Student: What surface does this nanobody cover on its target, the bacterial NIF system FeS cluster assembly NifU C-terminal domain-containing protein?

The target sequence is: MAIARRVEEALSDVRRALVADGYELAVQDLPGGTLRIQIEAGPQACAECLVPKEVMLEILRASLDGLFHVGTLELLYPGDVSQMNGGDHA

The starting nanobody is: QVQLQESGGGLVQPGGSLRLSCAASGTTFSLKYMGWYRQAPGKERELVASILSGGNTIYAESVEGRFTISRDNVKNTLYLQMNSLKPEDTAMYYCRDFRSGSWGQGTQVTVSS

Tutor: A mostly helical patch. Target V14, A17, V51, V55 and I59 offer hydrophobic surface, alongside charged D13, R16, D21, E48 and E58. Numbering runs sequentially along each chain, without an antibody scheme. All structures and changes in binding here are computed, and none has been checked by experiment.

Student: Each round mutates the baseline, the best design so far. What does I58V in CDR2 do?

Tutor: It is predicted to bind about as well, so I58 stays. Isoleucine rests against target V14 and S63, while the shorter valine meets I59 and S63, apparently an even trade.

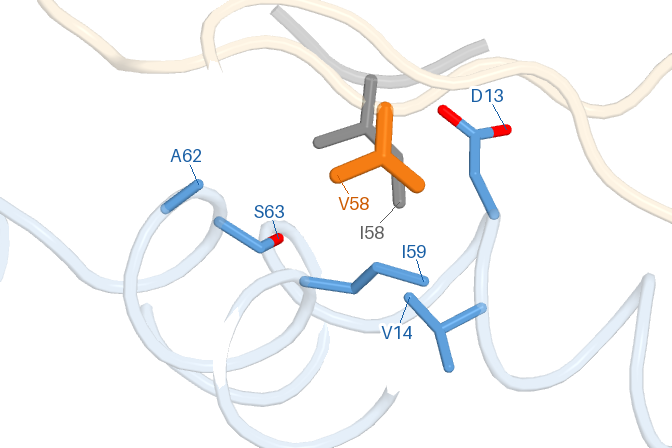
I58V near target V14, I59 and S63, with the old side chain gray, the new one orange and target residues blue. These views use one predicted model apiece and draw its polar contacts as dashes; the description keeps to bonds found in a majority of the models.

Student: What about R99I in CDR3?

Tutor: Predicted binding is far worse. Arginine hydrogen-bonds to the backbone of target E48 and lies against E48, C49 and V51. Isoleucine's side chain cannot make that bond, which may be why the variant has no reliable placement.

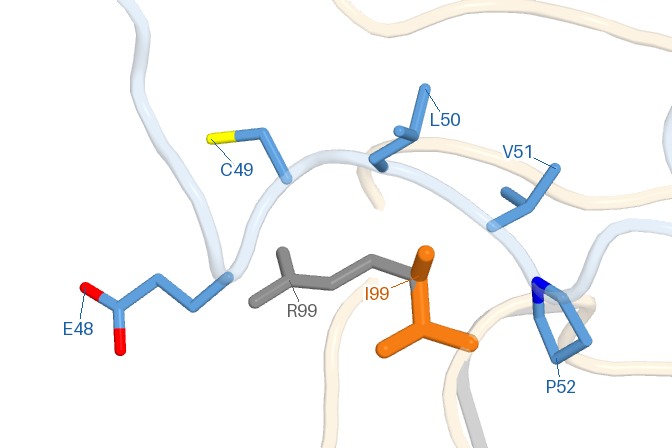
R99I laid onto the earlier pose, beside target E48, C49 and V51.

Student: And N56H in CDR2?

Tutor: The prediction is essentially unchanged, and N56 remains. Histidine still touches target D13 and R16, giving up a hydrogen bond to R16 but reaching A17. The two effects may cancel.

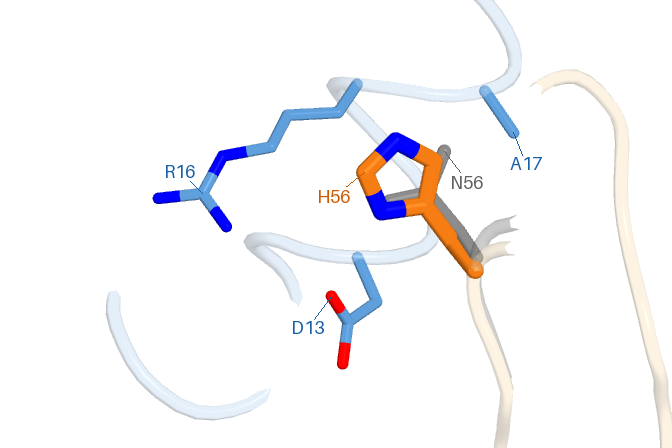
N56H with target D13, R16 and A17.

Student: Suppose L52I and T57V in CDR2 come with R96T and F98I in CDR3?

Tutor: That variant is predicted to bind far worse, and its position is uncertain. In the baseline, binder L52 and F98 cover hydrophobic surface, R96 forms a salt bridge with target E58, and T57 only grazes the target. Both packing and charge pairing could suffer, but this round cannot separate them.

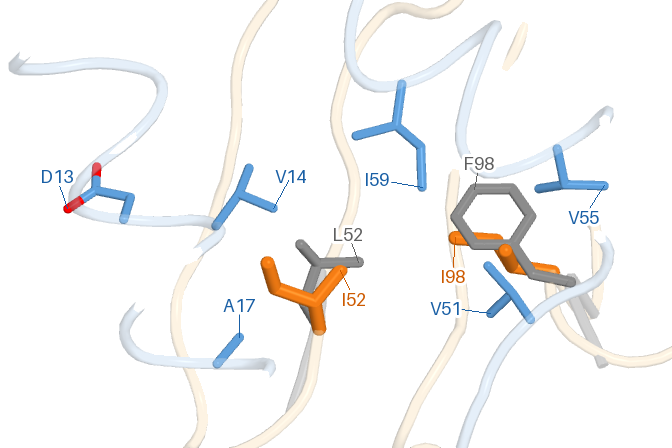
F98I and L52I among target V14, A17, V51, V55 and I59.

Student: What does F98I do alone?

Tutor: It too is predicted to bind far worse, with no trustworthy pose. Phenylalanine covers target V51, V55 and I59. Isoleucine is also hydrophobic, so shape is the likely problem: it is shorter and branches right beside the backbone.

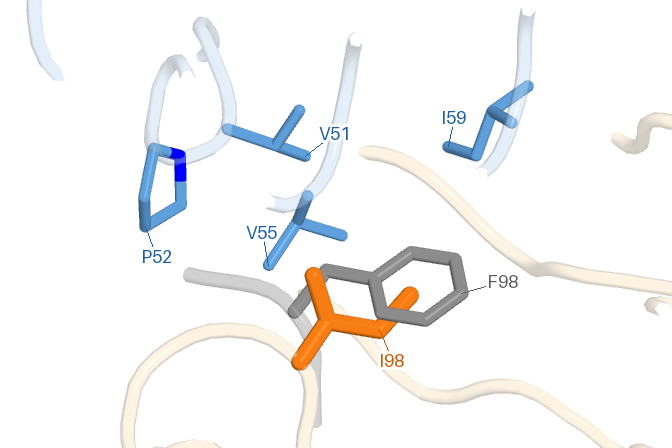
F98I facing target V51, V55 and I59.

Student: How does Y33D in CDR1 fare?

Tutor: Worse, by prediction. Tyrosine hydrogen-bonds to target D21 and leans on C49 and V51. With aspartate, the nanobody sits differently and this residue meets target I59. Losing the ring and bringing a negative charge toward D21 could both contribute.

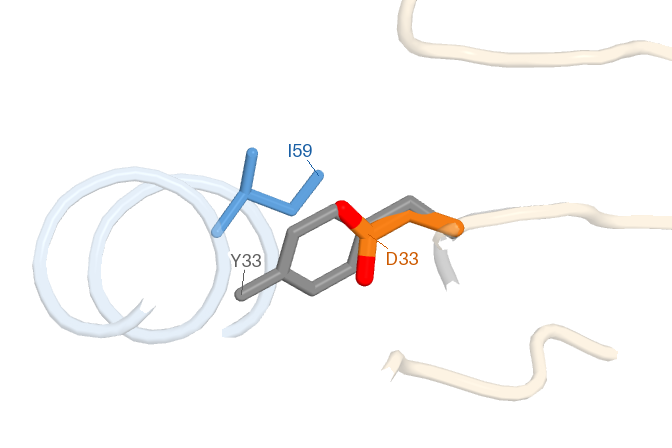
Y33D near target I59, with the old binder laid onto the new pose.

Student: And Y33L, S53N, I58Y and R99K, spread over all three CDRs?

Tutor: Binding is expected to be worse, and the new contacts are uncertain. The mutations replace binder Y33 and S53, both bonded to target D21, along with I58 against target V14 and R99 at the target's E48 backbone. No single one can be blamed.

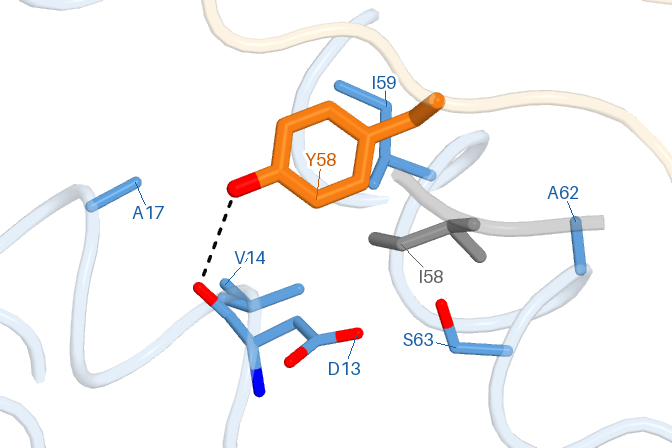
I58Y near target V14, I59 and S63.

Student: What of Y33K, N56L, I58V and F98W together?

Tutor: They are predicted to bind far worse, without a dependable pose. I58V was neutral alone, so suspicion falls on the others. Lysine removes a ring from beside target V51, leucine cannot hydrogen-bond to target R16, and tryptophan may crowd the hydrophobic patch.

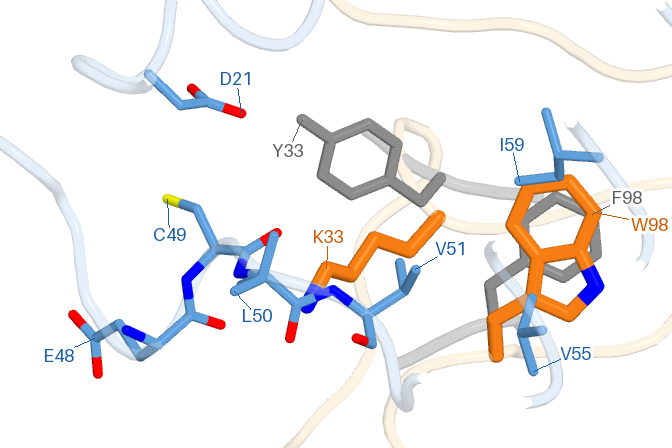
Y33K and F98W laid onto the earlier pose, near target D21, V51, V55 and I59.

Student: What happens with F98L?

Tutor: It is predicted to bind better and becomes the baseline. Of target V51, V55 and I59, leucine keeps only V55, so the contacts don't explain the gain. Perhaps it fits more easily than a rigid ring or isoleucine, since it branches farther from the backbone.

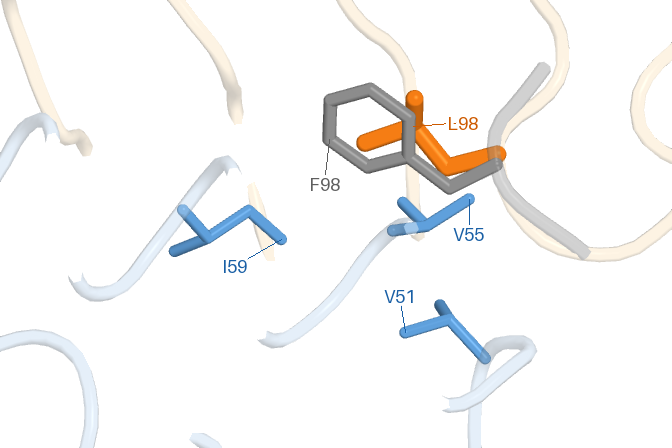
F98L beside target V51, V55 and I59.

Student: And L98Y on that baseline?

Tutor: Predicted binding gets worse, so L98 stays. Tyrosine reaches target V51, V55 and I59, as phenylalanine does. Touching more residues need not mean fitting well, and an aromatic ring seems less suitable here.

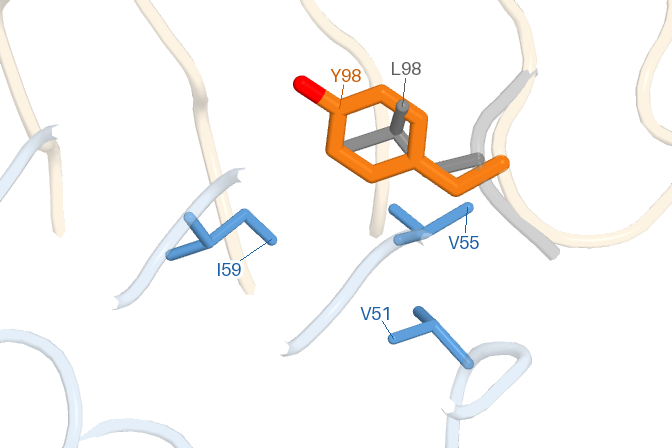
L98Y beside target V51, V55 and I59.

Student: How about K32T in CDR1, S50A and S53E in CDR2, and R99L?

Tutor: The set is predicted to bind far worse, in a different orientation. Binder K32's salt bridge and S53's hydrogen bond to target D21 disappear, and glutamate may repel that aspartate. Binder A50 has no stable contact, and residue 99 leaves target E48 for a bond between its own backbone and that of target V14.

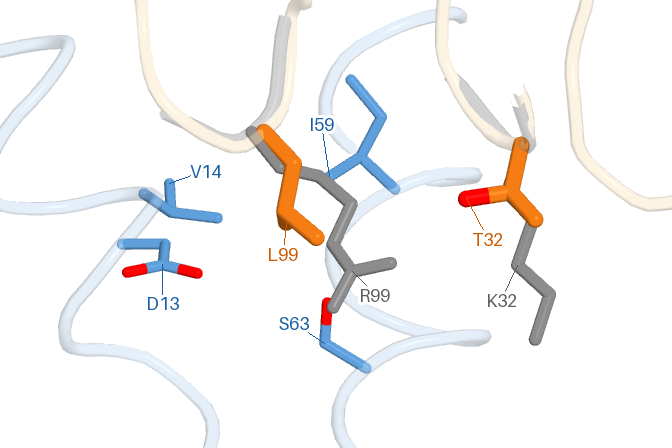
R99L and K32T with target D13, V14, I59 and S63, the old binder laid onto the new pose.

Student: What do L52G, S53G, N56S and R96N do?

Tutor: Far worse binding is predicted, with no clear docking position. The glycines remove side chains that meet target V14, A17, I59 and D21, and may loosen CDR2. Serine shortens the reach toward target R16, and asparagine cannot form the salt bridge to E58. Any of these could matter.

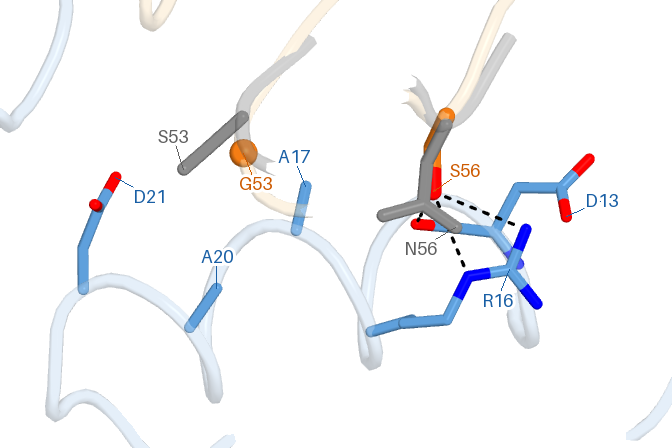
N56S and S53G near target D13, R16, A17 and D21.

Student: And L52F alone?

Tutor: This one is predicted to bind better, and joins L98 in the baseline. The ring keeps target A17 and I59 and exchanges V14 for M56, possibly filling the hydrophobic surface more fully. Binder A60 and E61 also gain contact with target A62, although the hydrogen bonds from binder S53 to target D21 and from N56 to target R16 are lost.

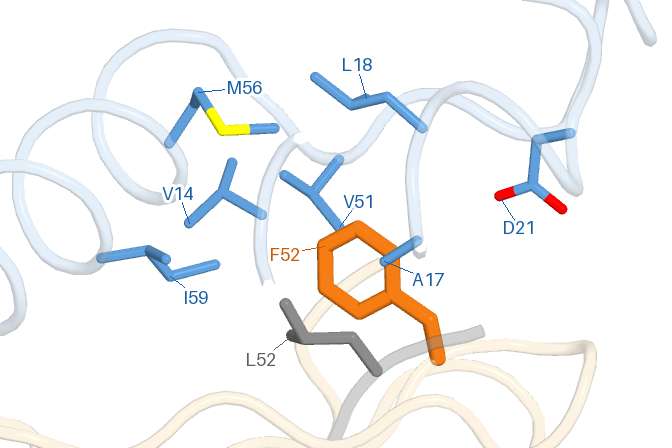
L52F among target V14, A17, M56 and I59.

Student: What does I58V do in this setting?

Tutor: Here it is predicted to bind worse, so I58 is kept. Both side chains touch target D13, V14 and I59, leaving no obvious explanation. A mutation that is neutral in one background can be costly in another.

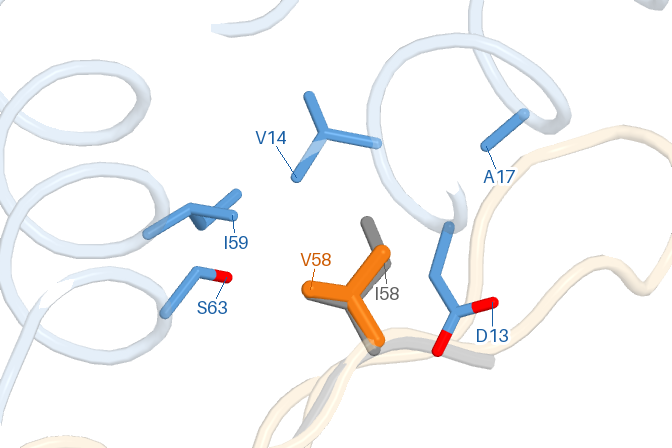
I58V near target D13, V14 and I59.

Student: What about its CDR2 neighbour, Y59W?

Tutor: The prediction is far worse binding. Either ring merely brushes the target, but binder A60 loses its contact with target A62 while L47 gains one. The larger ring may shift its surroundings, though the contacts hardly account for so large a drop.

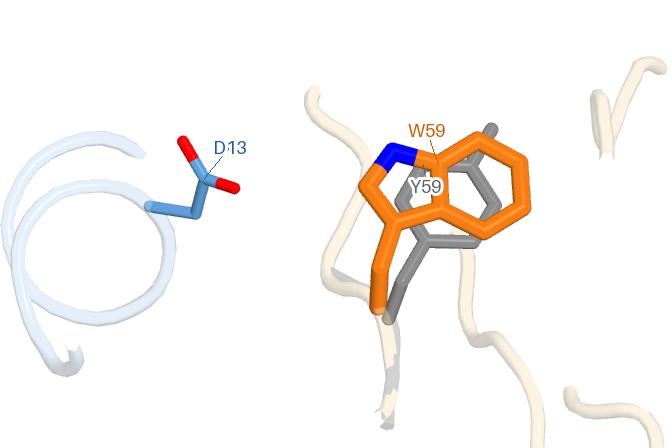
Y59W with target D13.

Student: And F29R in CDR1, combined with F52L, L98M and R99Q?

Tutor: Together they are predicted to bind better, and all are kept. Flexible M98 reaches target I59 as well as V55. Q99 hydrogen-bonds to the target backbone at E48 and C49, where the baseline's arginine uses E48 and L50. L52 returns to target V14, binder K32 regains its salt bridge with D21, and R29 makes no lasting contact. The credit cannot be assigned to any one mutation.

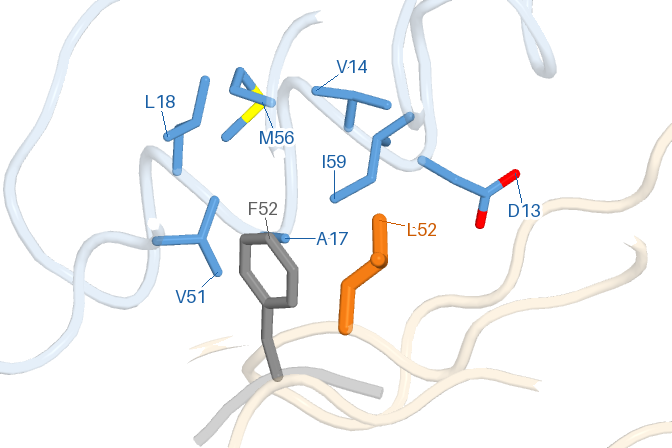
F52L among target V14, A17, M56 and I59.

Student: Which design comes out best overall?

Tutor: That one, which is predicted to bind far better than the start and has a confidently modelled interface. Its net mutations are F29R, F98M and R99Q.

Its sequence is: QVQLQESGGGLVQPGGSLRLSCAASGTTRSLKYMGWYRQAPGKERELVASILSGGNTIYAESVEGRFTISRDNVKNTLYLQMNSLKPEDTAMYYCRDMQSGSWGQGTQVTVSS

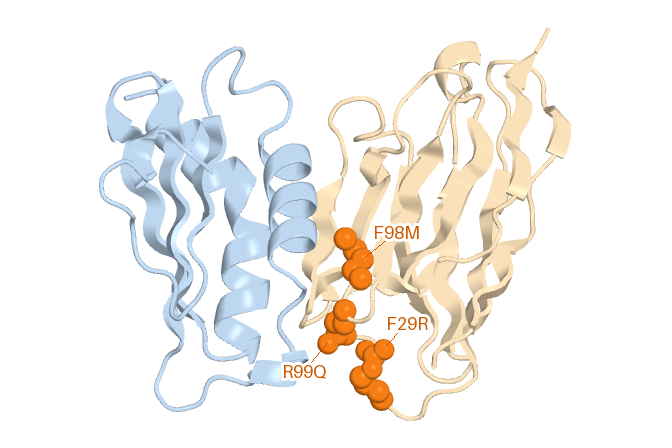
The whole final complex, with the target pale blue, the binder pale orange and side chains that differ from the start as orange spheres.

Student: So what does this target want from a binder?

Tutor: The predictions favor well-shaped hydrophobic side chains surrounded by polar partners. At binder position 98, that means leucine or, in the best combination, methionine against target V55. Rings do less well there, and isoleucine does far worse. Position 52 suits leucine or phenylalanine over target A17 and I59, and binder Y33, I58 and Y59 are best retained.

Around that core, the favored design meets target D21 with K32 and S53, target E58 with R96 and framework Y37, and the target backbone near E48 with a hydrogen-bond donor at 99, arginine or glutamine. Support for K32, S53 and R96 comes from contacts and combined mutations, and for Y37 from contacts alone. The predictions argue against acidic residues facing target D21, purely hydrophobic side chains at 99, tryptophan at binder 59, and combinations that strip away CDR2 side chains along with R96.